Student: The site on this target, an Hpt domain-containing protein from Slackia, mixes greasy phenylalanine and methionine side chains with charged ones. How can a small helical binder cover the former while accommodating the latter?

The target sequence is MANIKEALAGVADYDAAVERFMGSEAMYVRFLGKFVNDESYGKLVAAMDAGDAKSAFEAAHTLKGTSATLELTDVARATGPVVESLRAGDVEVARTVFPPLKSAYDQAMEVLRAL

The starting minibinder is SLPDQVAGYNAILRPIEARIDEIADMIDDPSAPYTQDELYEQLLAAQADGRAILRKRSKVRRKMLGLN

This is the structural model for those sequences.
Amino acid sequence: MANIKEALAGVADYDAAVERFMGSEAMYVRFLGKFVNDESYGKLVAAMDAGDAKSAFEAAHTLKGTSATLELTDVARATGPVVESLRAGDVEVARTVFPPLKSAYDQAMEVLRAL
Amino acid sequence: SLPDQVAGYNAILRPIEARIDEIADMIDDPSAPYTQDELYEQLLAAQADGRAILRKRSKVRRKMLGLN
Repeated sequence: MANIKEALAGVADYDAAVERFMGSEAMYVRFLGKFVNDESYGKLVAAMDAGDAKSAFEAAHTLKGTSATLELTDVARATGPVVESLRAGDVEVARTVFPPLKSAYDQAMEVLRAL
Repeated sequence: SLPDQVAGYNAILRPIEARIDEIADMIDDPSAPYTQDELYEQLLAAQADGRAILRKRSKVRRKMLGLN
């Protein structure tokens, strides 16, 4: 609560993120709030369930970009293989590489919602 | 002087900070003339510009303190 850096340990590279935001913890936290409300993850799951590689790719690409700008490092890393599988149009491969993303995303969201 | 160099970098950093704040407002604004993907691309570019200037300022500050 009072120490954002400690709260984010294990889900975000806090020092790198605050540097990206020009030293502003307040601005970083503002963008973390936007990530909590972002629909990209839900759209990704729905599109993979429907076998819609194009929609899934667009959602995964957005999620990769947003998580990277916030230094949510496990989410960004785990989204990469999903993005590349979907770029190739292969939803089945995307589904096989998805579980690490789900794990990283769930962990990050639990922490972010408790801020 | 070294203090003048730091002040110069701070003057470059202020509009970059303002740009990031403006991007944050536009993400929340449905009338903004950019998609969310475009806004996050602009954010990434602004972050890169800012980090380049921060590194330069850090080098000058270390010289002022007698560090390397």

Tutor: We can take the variants in turn, comparing each with the template, meaning the best design so far. Every replacement is in the binder. All structures and binding effects here are predicted, and none is measured.

Student: What does p.Asp28Trp do in the first helix?

Tutor: Predicted affinity is far lower. Asp28 forms a salt bridge with target Lys34, which a bulky, neutral tryptophan cannot make. The variant has no reliably modelled position on the target, so blaming the lost charge pair is an inference.

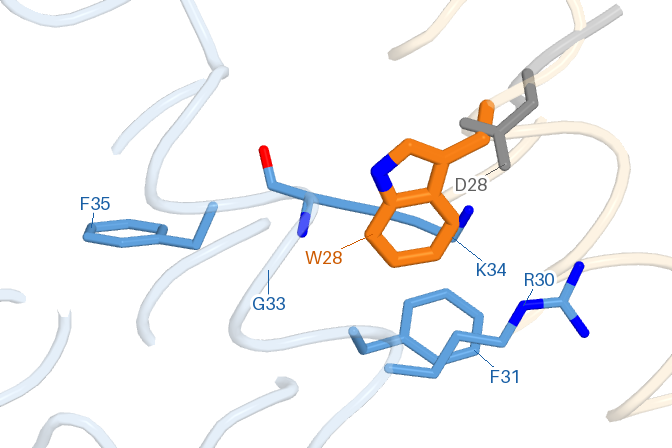
p.Asp28Trp is overlaid on the earlier pose near target Phe31 and Lys34, with the old side chain gray, the new one orange and target residues blue. The close-ups each come from a single predicted structure, whose polar contacts are dashed; the text goes by what most predictions agree on, which may be fewer bonds.

Student: How about p.Ile16Val/p.Gln36Lys/p.Leu44Pro?

Tutor: This variant is predicted to bind more tightly and becomes the template. In the second helix, Lys36 turns a hydrogen bond with target Asp38 into a salt bridge and also rests against target Thr62. Val16 still touches target Met22, while Pro44 loses leucine's faint contact with target Arg20. The new charge pair plausibly helps, but this variant cannot separate the three effects.

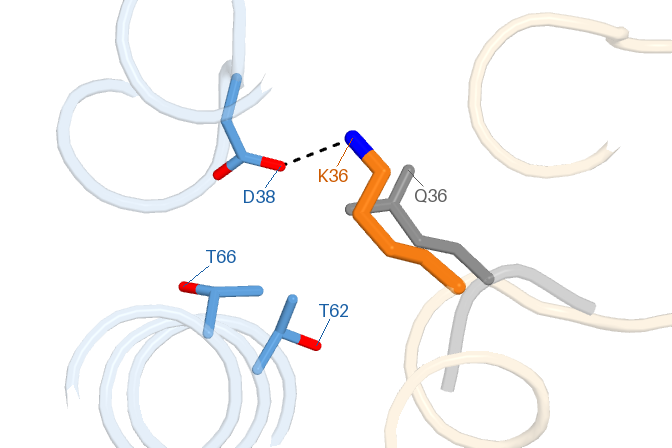
p.Gln36Lys is shown with target Asp38, Thr62 and Thr66.

Student: And p.Lys36Arg/p.Tyr40Met/p.Arg51Tyr?

Tutor: It is predicted to bind far more weakly, with no dependable placement. In the template, Tyr40 lies against target Phe31, Thr66 and Thr69, and binder Arg51 hydrogen-bonds to the backbone of target Arg20. Arg36 keeps its positive charge, so losing the ring or that hydrogen bond may matter more, though neither is isolated.

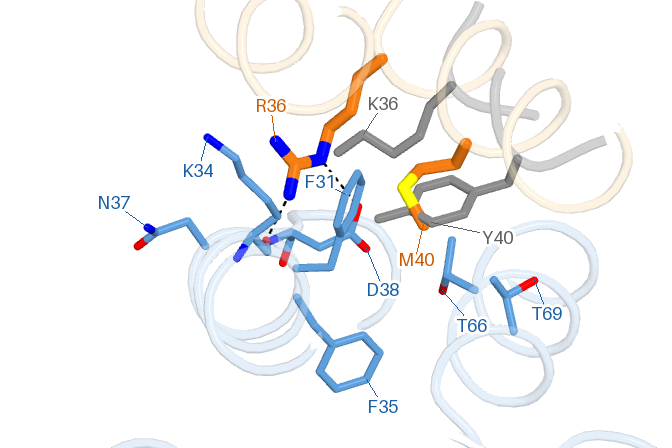
p.Lys36Arg/p.Tyr40Met appears beside target Phe31, Asp38, Thr66 and Thr69.

Student: What happens with p.Val16Ile?

Tutor: Predicted affinity is about the same, and Val16 stays. Both branched side chains touch target Met22, so the extra carbon seems unimportant.

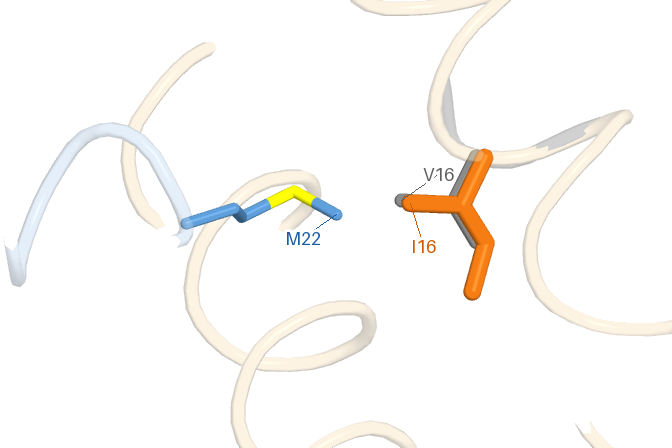
p.Val16Ile is shown next to target Met22.

Student: What about p.Ile27Phe?

Tutor: Predicted affinity is much lower. Like isoleucine, the ring meets target Phe31 and Lys34. However, binder Lys36 loses target Asp38 and Thr62, and binder Tyr40 leaves target Phe31, while the first helix gains contacts. The larger side chain may tilt the binder at the second helix's expense.

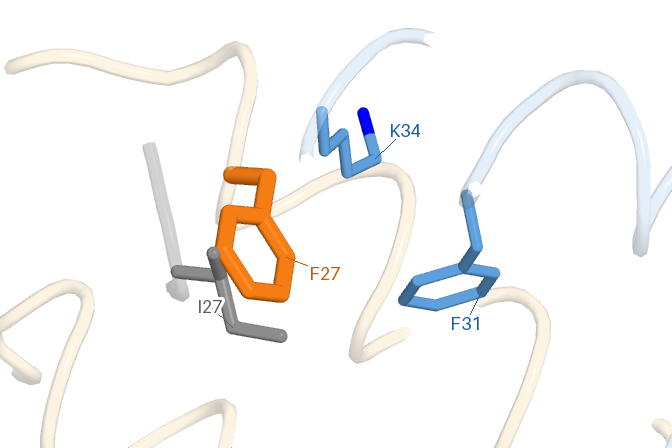
p.Ile27Phe is drawn with target Phe31 and Lys34.

Student: How does p.Leu43Trp fare?

Tutor: The variant is predicted to bind much more weakly. Leu43, in the second helix, sits against target Phe21 and Phe31, whereas tryptophan yields no trustworthy arrangement. Its double ring is probably too large for that space.

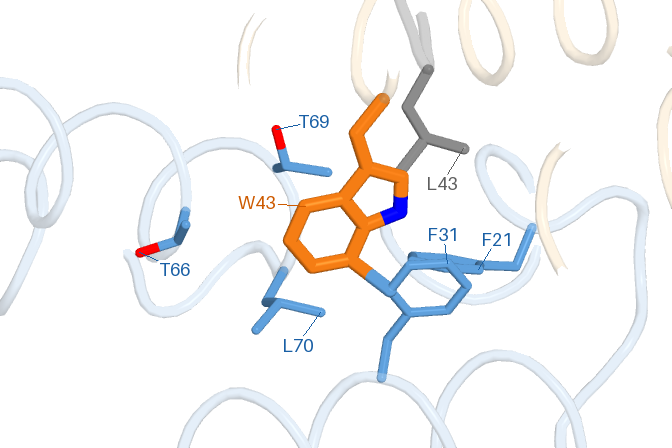
p.Leu43Trp appears among target Phe21, Phe31, Thr69 and Leu70.

Student: And p.Asp25Pro/p.Asp37Ile/p.Leu43Met?

Tutor: Predicted affinity is far lower, and the complex is too uncertain to read. The replacements remove Asp25's salt bridge to target Arg30 and Asp37's hydrogen bonds to target His61 and Thr62, and reshape the side chain facing the target phenylalanines. Proline may also distort the first helix. Any of these could contribute.

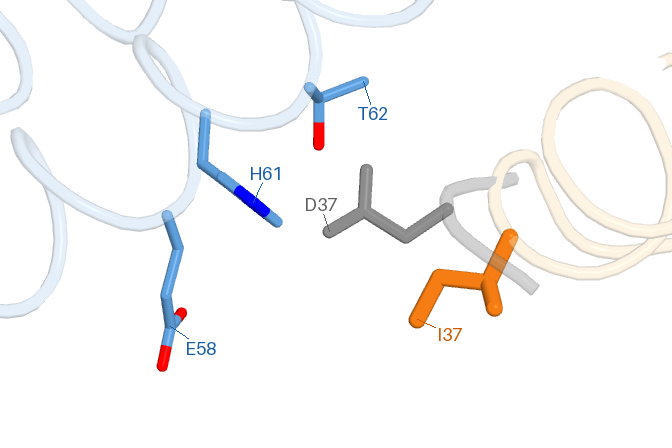
p.Asp37Ile is shown near target Glu58, His61 and Thr62.

Student: What does p.Gln47Leu do?

Tutor: Predicted affinity is higher, making this the new template. Gln47 touches only target Arg20, while leucine also reaches target Phe21 and Met22. A nonpolar side chain probably covers this greasy patch better, without the cost of taking an amide out of water.

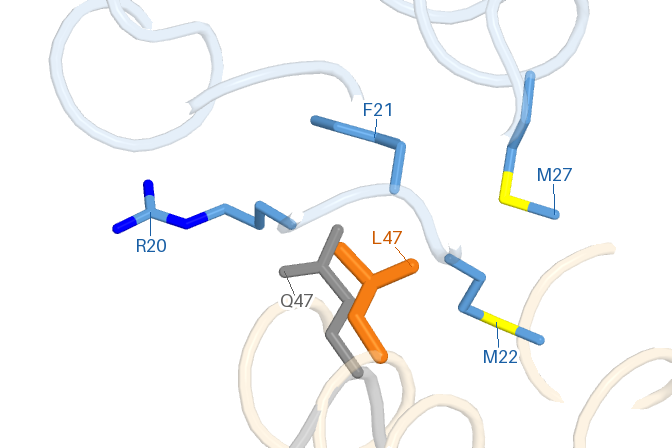
p.Gln47Leu is drawn with target Arg20, Phe21, Met22 and Met27.

Student: What about p.Pro3Glu?

Tutor: There is little change in predicted affinity, so Pro3 remains. Neither residue, near the start of the first helix, keeps in contact with the target. Binder Arg51 loses its contact with target Glu19, apparently at little cost.

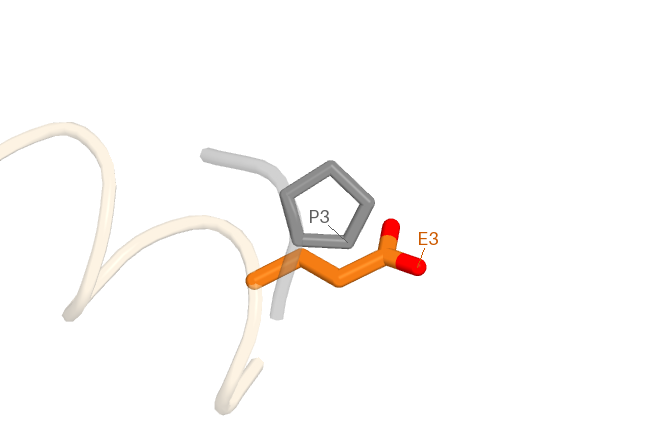
p.Pro3Glu is shown with no target residue close enough to draw.

Student: And p.Ile27Met/p.Leu47Tyr/p.Arg51Lys?

Tutor: This combination is predicted to bind far more weakly and finds no convincing fit. Tyrosine may crowd the patch that Leu47 covers, methionine is more flexible than Ile27, and lysine may not reproduce Arg51's reach across target Glu19, Arg20 and Met22. Their separate costs are unknown.

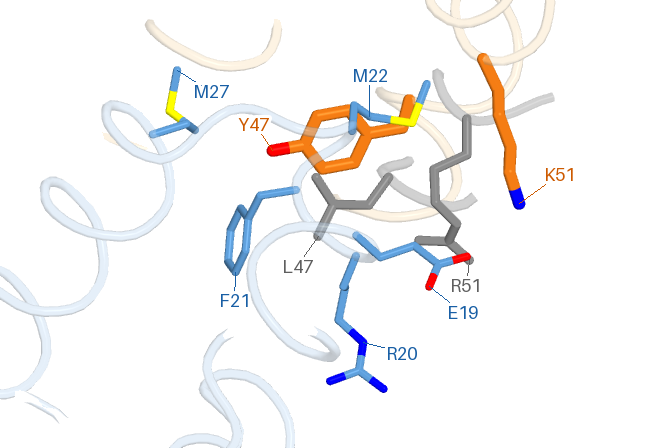
p.Leu47Tyr/p.Arg51Lys appears with target Glu19, Arg20, Phe21 and Met22.

Student: How does p.Pro44Leu turn out?

Tutor: It is predicted to bind more tightly and is carried forward. Proline only grazes target Thr69, while the restored leucine settles against it. Leucine also has the backbone amide hydrogen that proline lacks, so it may steady the second helix.

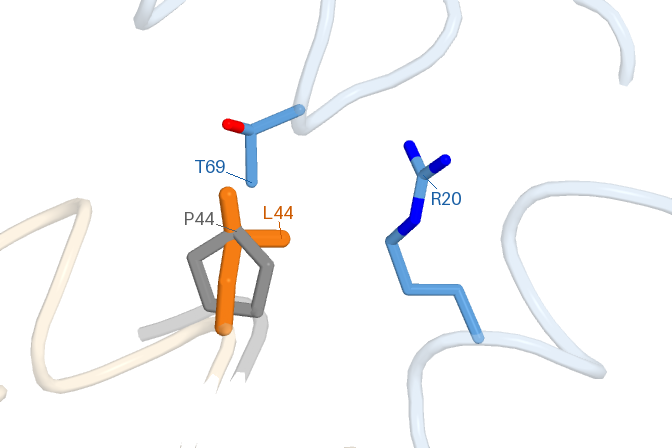
p.Pro44Leu is shown beside target Arg20 and Thr69.

Student: What about p.Glu17Asp/p.Asp25Glu/p.Leu43Gln?

Tutor: Predicted affinity is much lower. Binder position 17 stays peripheral, and Glu25 keeps the salt bridge to target Arg30. Gln43 retains target Phe31 but loses Phe21, and binder Tyr40 leaves target Thr69. A polar amide among aromatic rings is the likeliest cause, though it is not tested alone.

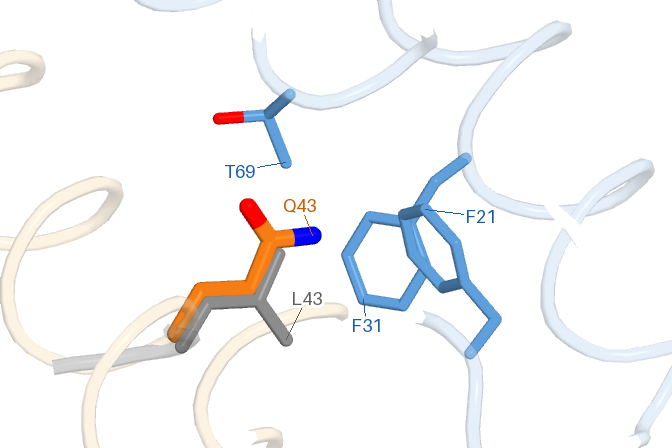
p.Leu43Gln is drawn with target Phe21, Phe31 and Thr69.

Student: And p.Asp37Ala?

Tutor: Predicted affinity is essentially unchanged, and the template stands. Alanine gives up the hydrogen bonds to target His61 and Thr62 and merely brushes the latter. Those bonds may be worth little more than the ones aspartate makes with water.

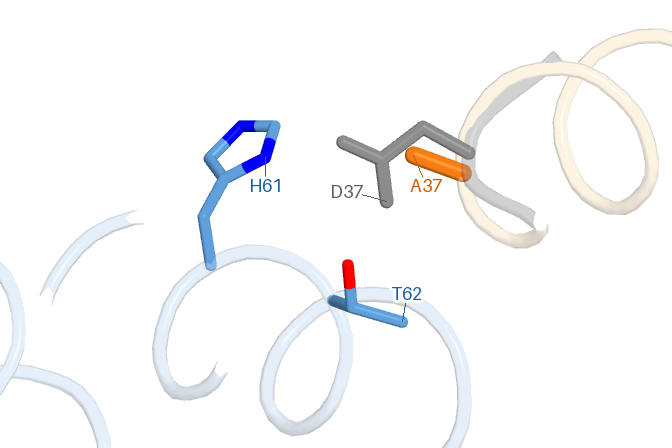
p.Asp37Ala appears next to target His61 and Thr62.

Student: What does p.Leu44Met do?

Tutor: It is predicted to bind about as tightly, so Leu44 stays. Methionine keeps target Thr69 and adds target Arg20 without evident benefit. Either helix-friendly, nonpolar residue seems adequate.

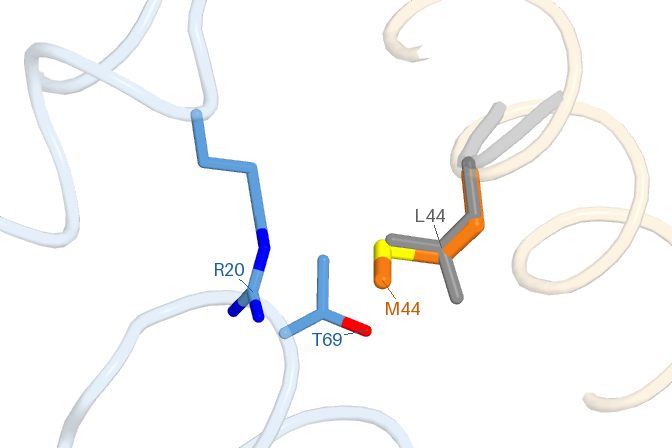
p.Leu44Met is shown with target Arg20 and Thr69.

Student: How about p.Leu54Ile?

Tutor: Predicted affinity holds steady, and Leu54 is kept. Both isomers lean on target Met22 from the second helix, suggesting that branching matters little here.

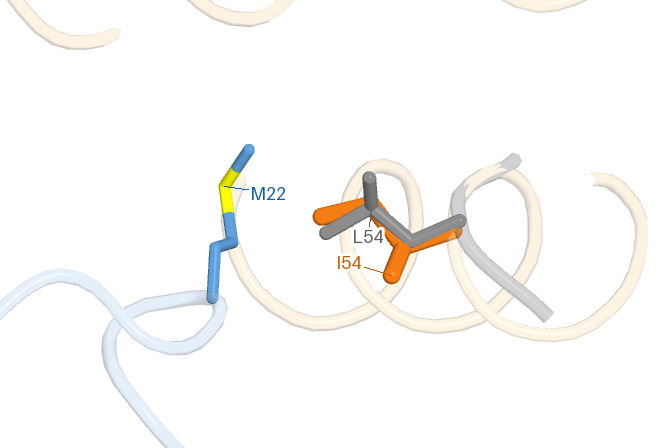
p.Leu54Ile is drawn beside target Met22.

Student: And p.Asp21Phe/p.Leu44Val/p.Arg51Leu?

Tutor: Predicted affinity is lower. Binder Phe21 trades a salt bridge with target Arg30 for packing against that residue and target Met27. Val44 still meets target Thr69. Leu51 keeps only target Glu19, losing Met22 and Arg20, including the backbone hydrogen bond. The lost polar interactions may outweigh a new salt bridge between binder Arg55 and target Glu19.

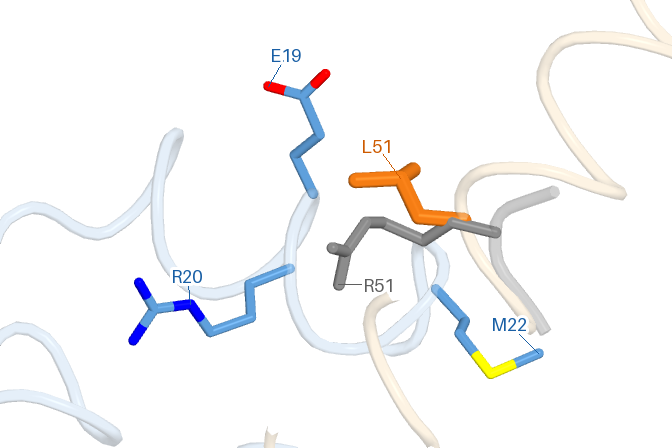
p.Arg51Leu appears with target Glu19, Arg20 and Met22.

Student: What happens with p.Leu13Ile/p.Lys36Glu/p.Leu54Phe?

Tutor: The variant is predicted to bind more weakly. Glu36 puts a negative charge beside target Asp38, where lysine forms a salt bridge. Ile13 loses a marginal contact with target Met22. Phe54 spreads over target Met22 and Gly23, while binder Leu47 loses target Met22 and binder Arg51 loses target Arg20. Repulsion and crowding are both plausible causes.

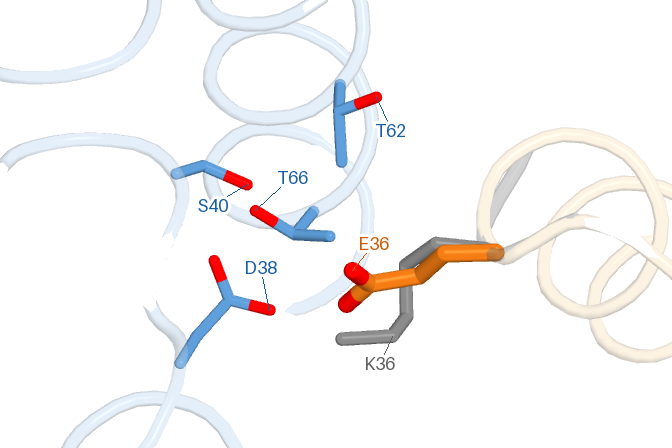
p.Lys36Glu is shown near target Asp38, Ser40 and Thr62.

Student: What about p.Asp37Thr?

Tutor: Predicted affinity is about level, so Asp37 remains. Threonine keeps the hydrogen bond to target Thr62 but not the one to His61. As with alanine, the acid appears dispensable.

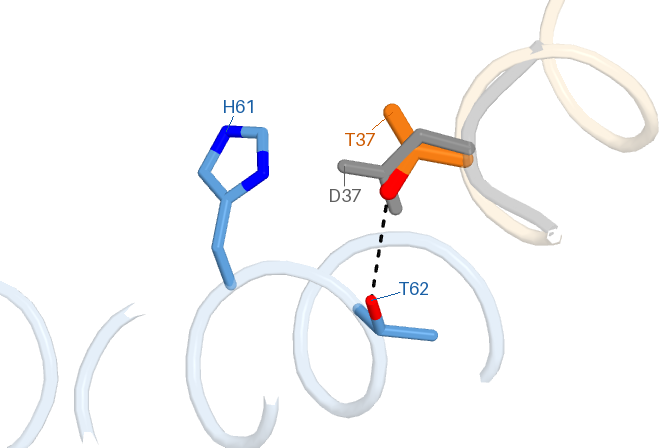
p.Asp37Thr is drawn with target His61 and Thr62.

Student: Which design is best overall?

Tutor: The template carrying p.Ile16Val/p.Gln36Lys/p.Gln47Leu, with the original Leu44 restored. Its predicted affinity is far higher than the starting design's, and its interface is modelled with confidence.

Its sequence is SLPDQVAGYNAILRPVEARIDEIADMIDDPSAPYTKDELYEQLLAALADGRAILRKRSKVRRKMLGLN

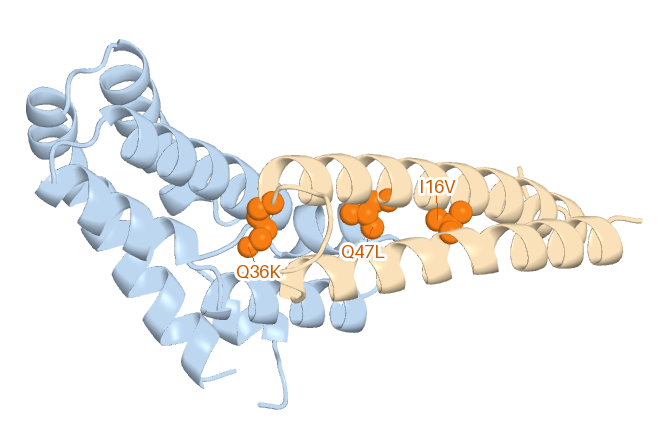
The whole final complex shows the target in pale blue, the binder in pale orange and side chains that differ from the start as orange spheres.

Student: So what does this target want from a binder?

Tutor: The predictions favor medium-sized nonpolar side chains over target Phe21, Met22 and Phe31, notably binder Ile27, Leu43 and Leu47. Binder Ile20 and Leu54 extend that surface, while Tyr40 and a leucine or methionine at position 44 cover target Thr69.

Around this core, they favor complementary charges: binder Asp28 against target Lys34, binder Lys36 against target Asp38, and acids at binder positions 21 and 25 against target Arg30. Binder Arg51 adds a hydrogen bond to the target backbone. Of these polar residues only Asp28 is replaced alone, so the case for the others is less direct. Binder positions 3, 16, 37 and 54 tolerate the single replacements tried.

The predictions argue against bulky aromatics at binder positions 27, 28 and 43, and against proline at 44. More tentatively, they also disfavor a polar side chain at 43 and an acid at 36.